An isoleucine on a surface loop stood out in the site studied here, because two different loops of the starting nanobody leaned against it. The target was a DUF2507 domain-containing protein from Bacillaceae. Every structure and outcome described below was predicted with a structural model, and none was verified by experiment.

Target sequence: MQKERLALNHALMIEMVRSNGVQDSEFLQMLENGNSAGFERFGEGIPDWQTLIDFYNGDPDKLRNAIQTGYRITFLTKGALKSLLGIKFGLERDVAFRDGGYYLDQVKLSGNQLKELKEIISANWEIIEENQNDSMYELRIALINPPGE

Starting nanobody (VHH): QVQLQESGGGLVQAGGSLRLSCAASGSTSDIIVMGWYRQAPGKEREFVAGIYINGKALYADSVKGRFTISRDNAKNTVYLQMNSLKPEDTAVYYCAVITWFFGTDTVPKEDDVDYWGQGTQVTVSS

Co-folded model of the target and the binder:
Amino acid sequence: MQKERLALNHALMIEMVRSNGVQDSEFLQMLENGNSAGFERFGEGIPDWQTLIDFYNGDPDKLRNAIQTGYRITFLTKGALKSLLGIKFGLERDVAFRDGGYYLDQVKLSGNQLKELKEIISANWEIIEENQNDSMYELRIALINPPGE
Amino acid sequence: QVQLQESGGGLVQAGGSLRLSCAASGSTSDIIVMGWYRQAPGKEREFVAGIYINGKALYADSVKGRFTISRDNAKNTVYLQMNSLKPEDTAVYYCAVITWFFGTDTVPKEDDVDYWGQGTQVTVSS
Repeated sequence: MQKERLALNHALMIEMVRSNGVQDSEFLQMLENGNSAGFERFGEGIPDWQTLIDFYNGDPDKLRNAIQTGYRITFLTKGALKSLLGIKFGLERDVAFRDGGYYLDQVKLSGNQLKELKEIISANWEIIEENQNDSMYELRIALINPPGE
Repeated sequence: QVQLQESGGGLVQAGGSLRLSCAASGSTSDIIVMGWYRQAPGKEREFVAGIYINGKALYADSVKGRFTISRDNAKNTVYLQMNSLKPEDTAVYYCAVITWFFGTDTVPKEDDVDYWGQGTQVTVSS
């Protein structure tokens, strides 16, 4: 079964819920309840949680499959990639890694985290493994087709 | 993709006011922060003001109390009301969109901007 493809905002909403310790079964029950107020504790008024509920109501199988069996993000801007690294892996924006314009550098992930990133990252980014120290990888994440001269 | 169209720039006397507008079109459902940066001749582009979809606004110290940012989420439009303008405010003002940014107490850096407008000139004469 092919992985679902998600817009970046829905993917980041999933990861925000997970980063707060909510199990996928509870998450699905919250979506079934359809009450955006139940999600407000996760983002302090950001993002607009009603958009995730509207997505669920419009295509519940797609969002359920994305949560239960995995997803890939259709497109990540550099800013959204930075946010994903922060939300999912706890890497503080522009402290835990370096912004080199068309790439992020010095991104340090465990082997499990790297596997997870490879599964969800959009195709406009290439992961370059530069160093490995024990179970930690140091990465560069670069645009495949950066704006040219 | 997101396309941005600025308007409202121009020439104004010191102490005067201008109101900038920026309308976003395209894939707007992902927009979390809309805002303004500016670039004076010979200077780096700098943050002016930004507003999150929940209404939280942030301002550069140099414009606090004089500029007010607002947004109409239904129209995907951000406004910058600029009062008590000074010659130092003379710059090209760029609309900026960030599709995802977490941390409402943090000023977005230029490198975080995903989409830029074409810029609109604001000139403040003494």

Numbering is sequential along each chain and follows no antibody scheme. The isoleucine, target Ile46, met the binder's CDR2 and CDR3 loops, while CDR1 lay against target Leu8 and Asn9. CDR3 also covered a largely nonpolar helical surface and reached target Thr77, Lys82 and Arg93. Each mutant was built from and compared with the baseline, the best design up to that point.

## Mutant 1: Tyr115 to Thr

Binder Tyr115, at the end of CDR3, only grazed target Phe75 and Thr77. With Thr in its place, the modelled interaction got weaker. The mutant could not be placed reliably on the target, and such light contacts did not explain the loss, though the ring may have helped support the loop.

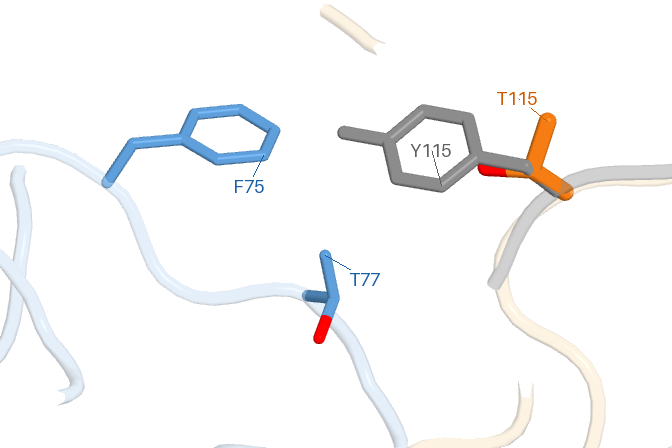
Tyr115 to Thr overlaid on the baseline pose, with the old side chain gray, the new one orange, and target Phe75 and Thr77 blue. In every panel, a dashed line is a polar contact in that particular model; the text counts only contacts that most of the models share.

## Mutant 2: Asp112 to Tyr

In CDR3, binder Asp112 formed salt bridges with target Lys82 and Arg93, close to the like charge of target Asp94. Changing it to Tyr made the modelled interaction far weaker. No dependable pose emerged, but a bulky, neutral ring presumably could not replace a carboxylate paired with positive side chains.

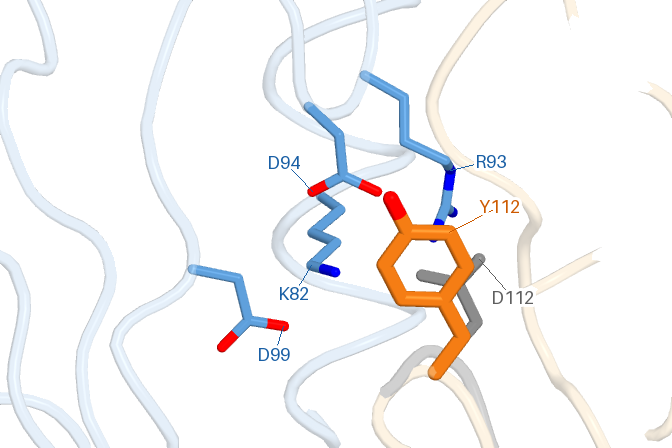
Asp112 to Tyr overlaid on the baseline pose, near target Lys82, Arg93, Asp94 and Asp99.

## Mutant 3: Trp100 to Gln and Phe101 to Leu

Both mutations fell in CDR3. Binder Trp100 nestled among target Leu8, Asn9, Leu12, Met16, Pro47 and Ala80, with a backbone hydrogen bond to Ser83, while binder Phe101 rested on target Arg93. The modelled interaction weakened sharply, and the binder's position became uncertain. Lost aromatic surface was a likely cause, although this mutant could not separate the two changes.

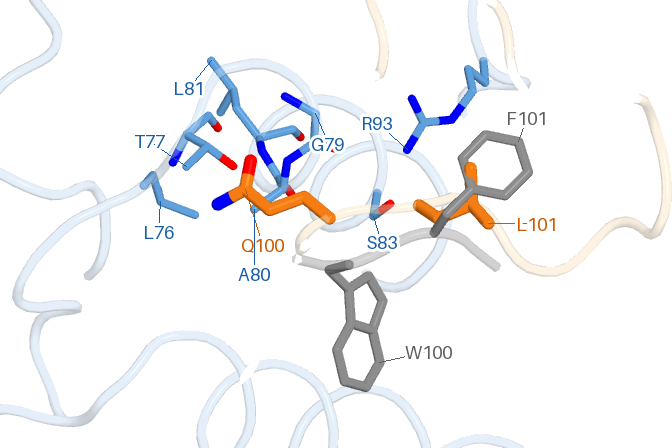
Trp100 to Gln and Phe101 to Leu overlaid on the baseline pose, near target Ala80, Ser83 and Arg93.

## Mutant 4: Thr99 to Phe

Binder Thr99, in CDR3, made a hydrogen bond to target Thr77. Phe at this position gave a stronger modelled interaction and entered the baseline.

The ring lay against target Leu8 and Thr77, while binder Asp30 traded its contact with Leu8 for a backbone hydrogen bond to target Asn9. Covering nonpolar surface probably repaid the lost threonine hydrogen bond, since water competes well for such bonds.

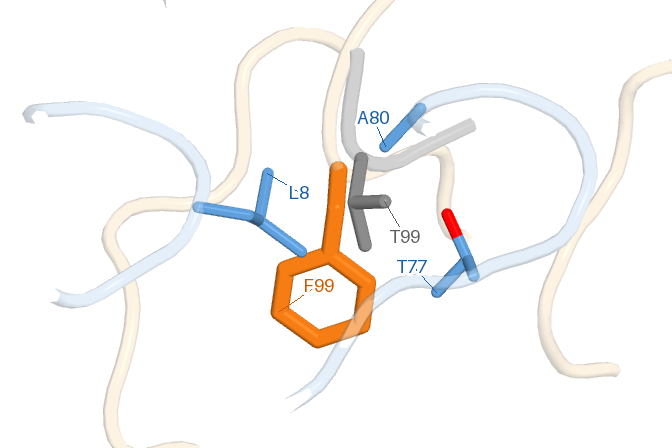
Thr99 to Phe, with target Leu8, Thr77 and Ala80.

## Mutant 5: Asn54 to Phe

In CDR2, binder Asn54 sat against target Ile46. When it became Phe, the modelled interaction got much weaker. The resulting pose was too uncertain to read contacts from. A nonpolar neighbour does not guarantee room for a ring, and Phe may have been too large here.

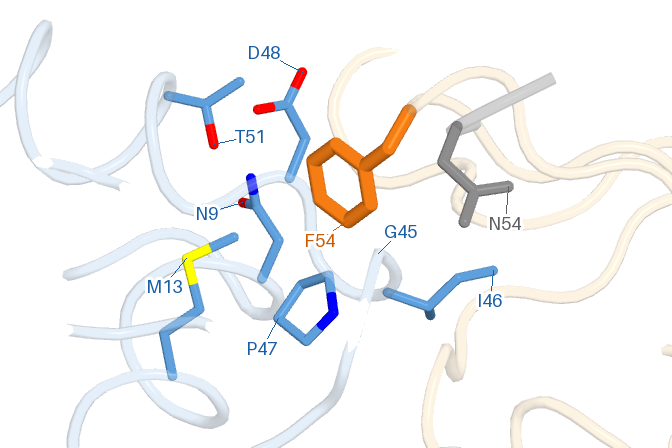
Asn54 to Phe, with target Gly45, Ile46, Pro47 and Asp48.

## Mutant 6: Tyr52 to Arg

Binder Tyr52, also in CDR2, leaned on target Ile46. A far weaker modelled interaction followed its replacement by Arg. The new side chain still reached Ile46, so the difference probably lay in the kind of contact: a flexible, charged chain is a poorer partner for isoleucine than an aromatic face.

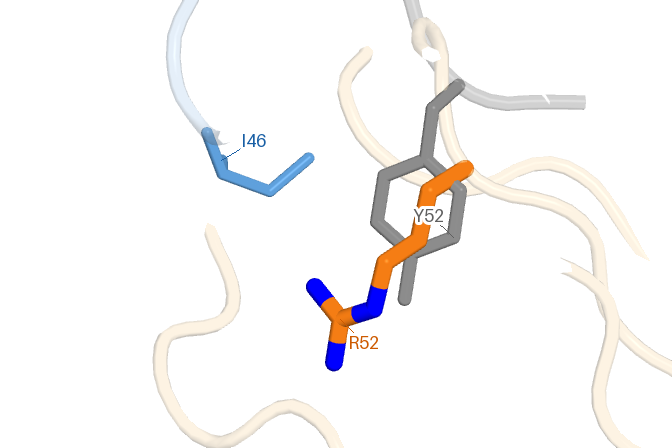
Tyr52 to Arg, beside target Ile46.

## Mutant 7: Asn54 to His and Asp114 to Glu

Binder Asn54 touched target Ile46, and binder Asp114, in CDR3, lay against target Thr77 and hydrogen-bonded to it. Together, the mutations left the modelled interaction much weaker, with no trustworthy pose. His may have crowded the target loop, or the longer Glu may have overshot its hydrogen-bond partner, but neither was tested alone.

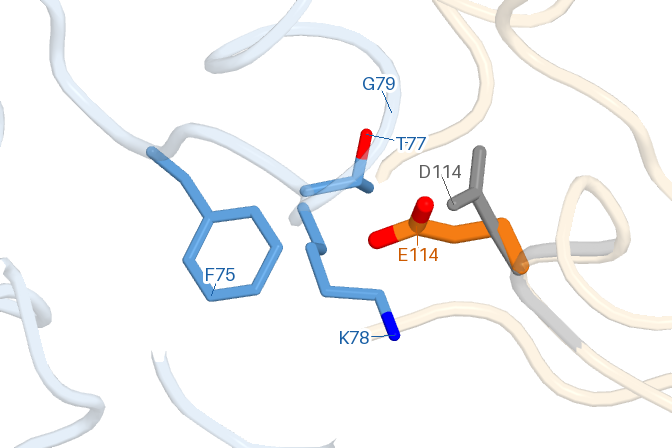
Asp114 to Glu overlaid on the baseline pose, near target Phe75, Thr77, Lys78 and Gly79.

## Mutant 8: Lys56 to Arg and Phe102 to Ile

Binder Lys56, in CDR2, had no consistent contact with the target, whereas Phe102, in CDR3, touched target Met16. The modelled interaction got stronger, and both mutations were carried forward alongside Phe99.

Arg56 likewise found no lasting partner, while Ile102 settled against target Ile46. The smaller, branched side chain may have fitted that loop better, but a contribution from Arg56 could not be excluded.

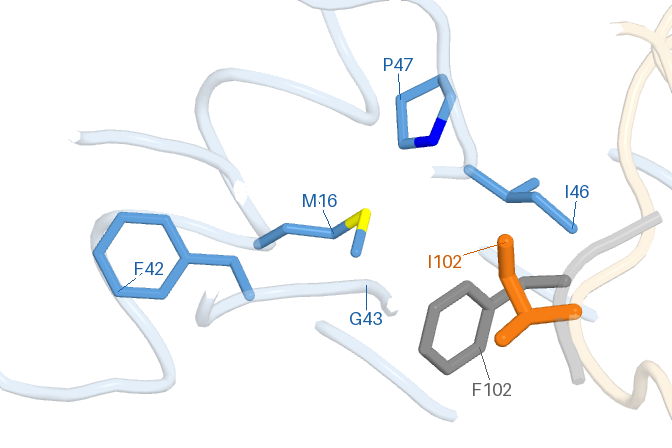
Phe102 to Ile, with target Met16, Phe42, Gly43, Ile46 and Pro47.

## Mutant 9: Asp30 to Glu and Tyr115 to His

In CDR1, binder Asp30 made a backbone hydrogen bond to target Asn9 and lay near the negative charge of target Asp48. Binder Tyr115 still brushed target Phe75 and Thr77. This pair of mutations weakened the modelled interaction.

Glu30 pressed against Asp48 and hydrogen-bonded to its backbone, while His115 kept no regular contact. Repulsion between the acids may have outweighed the new bond. Losing Tyr115 could equally have been responsible, as in the first mutant.

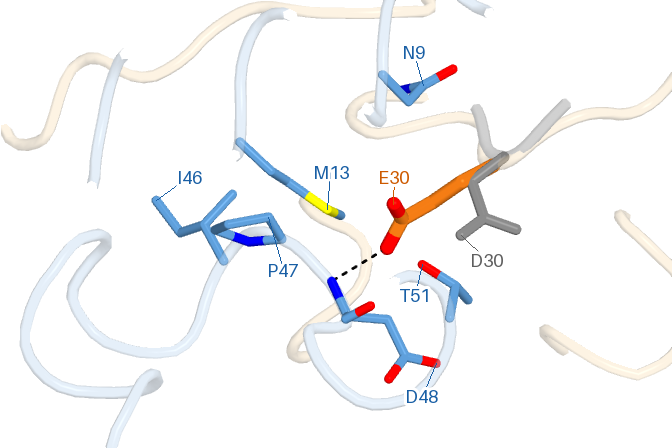
Asp30 to Glu, with target Asn9, Met13, Asp48 and Thr51.

## Mutant 10: Asn54 to Arg

In this baseline, binder Asn54 only skimmed target Glu44, Gly45 and Ile46. Arg made the modelled interaction far weaker and left the pose unresolved, despite the acidic residue nearby. As with Phe and His, a larger side chain seemed poorly tolerated, perhaps because space was tight or because Asn suited the turn of CDR2.

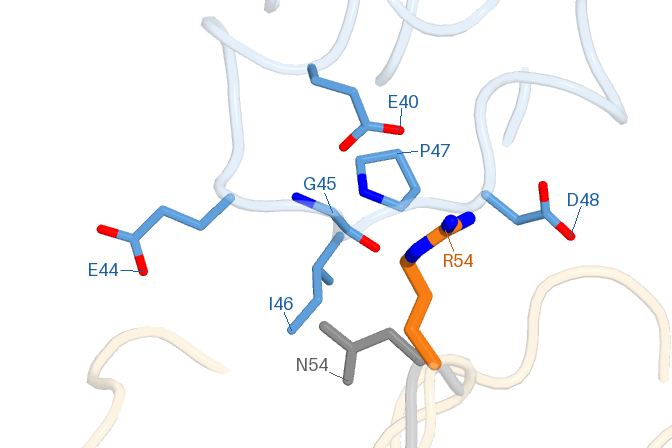
Asn54 to Arg overlaid on the baseline pose, near target Glu44, Gly45, Ile46 and Asp48.

## Mutant 11: Ser29 to Thr and Phe99 to Glu

Binder Ser29, in CDR1, lightly touched target Ala7 and Asn9, and binder Phe99 rested on target Leu8. The modelled interaction came out weaker.

Thr29 lay against Asn9, but Glu99 scarcely reached Leu8 and Thr77. Binder Asp30 lost its hydrogen bond to Asn9, and binder Trp100 lost its packing against target Ser83. Putting a charge beside a leucine was the more plausible cause, though it was not isolated.

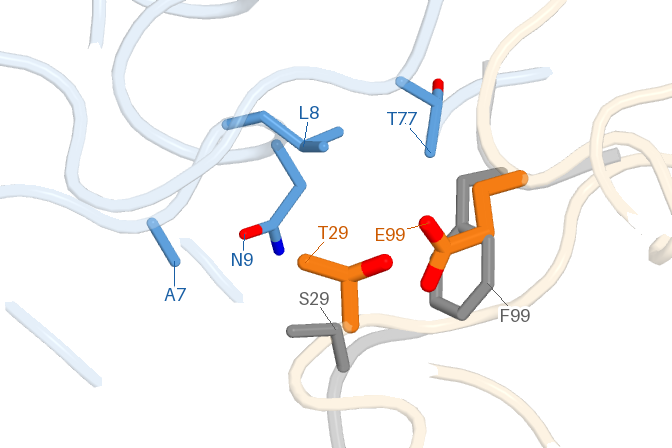
Ser29 to Thr and Phe99 to Glu, with target Ala7, Leu8, Asn9 and Thr77.

## Mutant 12: Ile53 to Gly and Asp114 to Lys

Binder Ile53, in CDR2, had no persistent target contact at this stage, while binder Asp114 held its hydrogen bond to target Thr77. With both replaced, the modelled interaction was much weaker and no reliable arrangement was found. Gly may have loosened CDR2, and Lys, like Glu earlier, may have been too long to keep the geometry at Thr77.

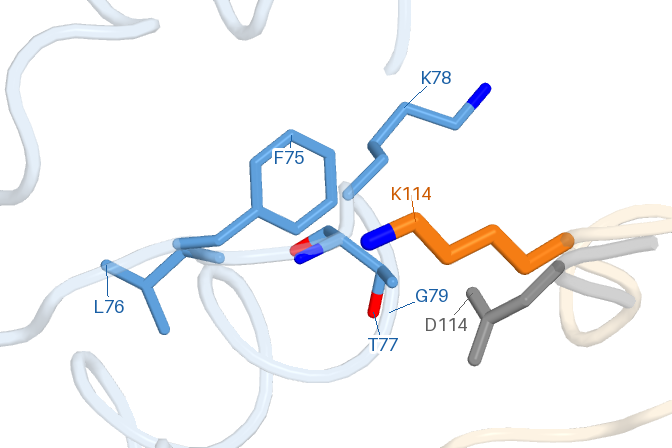
Asp114 to Lys overlaid on the baseline pose, near target Thr77, Lys78 and Gly79.

## Mutant 13: Ser29 to Phe

Binder Ser29 still made only glancing contact with target Ala7 and Asn9. Replacing it with Phe strengthened the modelled interaction, and the mutant became the baseline.

The ring spread over target Ala7, Leu8 and Asn9. Binder Ile102 gained contacts with target Gly43 and Pro47, although binder Asp30 lost its backbone hydrogen bond to Asn9. The larger side chain probably covered helical surface that Ser had left exposed.

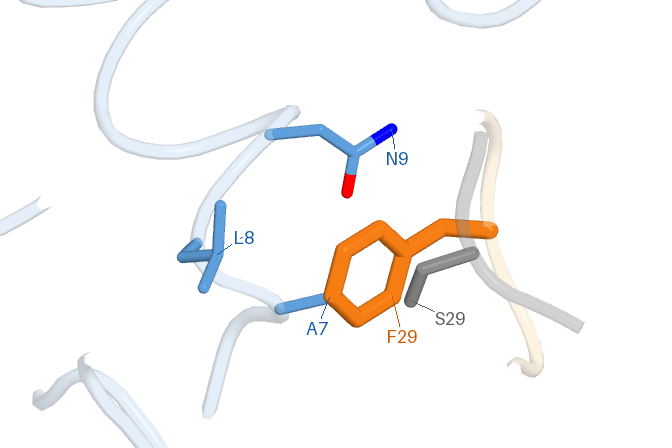
Ser29 to Phe, with target Ala7, Leu8 and Asn9.

## Mutant 14: Ile53 to Thr

By now, binder Ile53 lay against target Ile46. The modelled interaction got weaker when it became Thr, which did not maintain that contact.

Elsewhere, binder Phe29 exchanged target Asn9 for Phe75, and binder Ile102 lost target Gly43. Binder Asp30 regained its bond to Asn9 and moved clear of target Asp48. A smaller, polar side chain likely loosened the packing around Ile46 and let the binder shift.

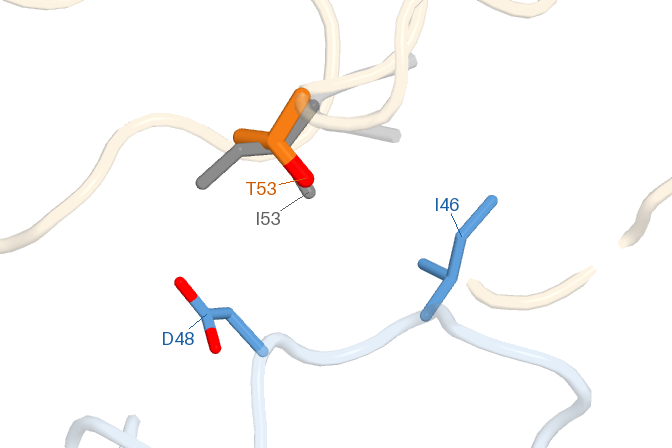
Ile53 to Thr, with target Ile46 and Asp48.

## Mutant 15: Trp100 to Asp

Binder Trp100 spanned target Asn9, Leu12, Met13, Met16, Pro47, Ala80 and Ser83. Asp in its place produced a far weaker modelled interaction.

Asp100 reached only target Gly79 and Ala80, hydrogen-bonding to the latter's backbone, and binder Ile102 came away from target Gly43, Ile46 and Pro47. A small acid apparently could neither fill this nonpolar space nor hold the neighbouring part of CDR3 in position.

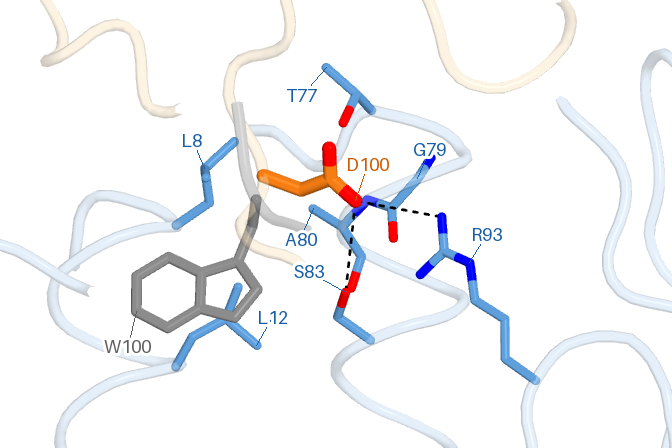
Trp100 to Asp, with target Leu8, Leu12, Gly79, Ala80 and Ser83.

## Mutant 16: Tyr52 to Asp

The ring of binder Tyr52 still rested on target Ile46. Mutation to Asp greatly weakened the modelled interaction. Asp52 found no stable partner, binder Ile53 and Asn54 both lost Ile46, and binder Phe101 lost target Arg93. Taken with the Arg mutant, this suggested that an uncharged ring helped seat CDR2 on the isoleucine.

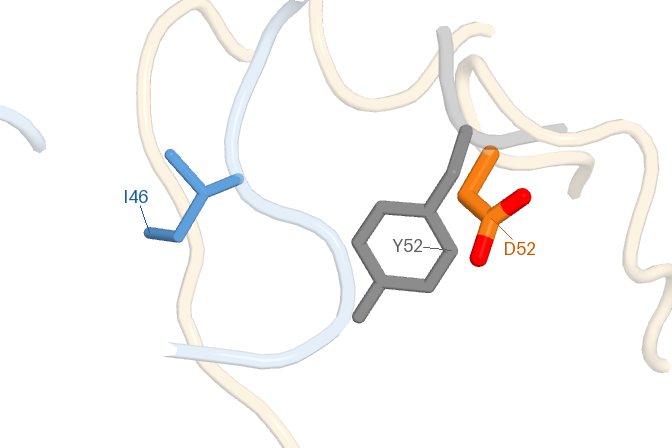
Tyr52 to Asp, beside target Ile46.

## What the predictions favored

Mutant 13 was the best design overall, carrying Ser29 to Phe, Lys56 to Arg, Thr99 to Phe and Phe102 to Ile. Its modelled interaction was far stronger than that of the starting nanobody, and its interface was predicted with confidence.

Final nanobody: QVQLQESGGGLVQAGGSLRLSCAASGSTFDIIVMGWYRQAPGKEREFVAGIYINGRALYADSVKGRFTISRDNAKNTVYLQMNSLKPEDTAVYYCAVIFWFIGTDTVPKEDDVDYWGQGTQVTVSS

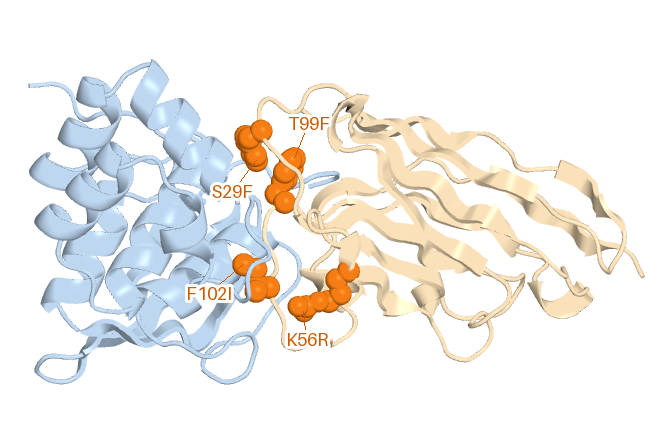
The final complex, with the target pale blue, the binder pale orange and the side chains that differ from the start as orange spheres.

The predictions favored broad nonpolar cover of the target helix around Leu8 and the loop around Ile46. On the helix, that meant Trp at binder position 100, with Phe at 29 and 99 in place of small polar residues. Around Ile46, it meant an aromatic Tyr at 52, Ile at 53 and a compact Asn at 54. Ile at 102 joined this cluster, although it was only tested together with Arg56.

On the polar side of the site, the predictions favored keeping short acids: binder Asp112 against target Lys82 and Arg93, and binder Asp114 against target Thr77 and Gly79, though the evidence for Asp114 came only from double mutants. They disfavored charged replacements at binder positions 52 and 100, and probably 99, as well as a polar residue at 53, extra bulk at 54 and loss of the lightly touching Tyr115.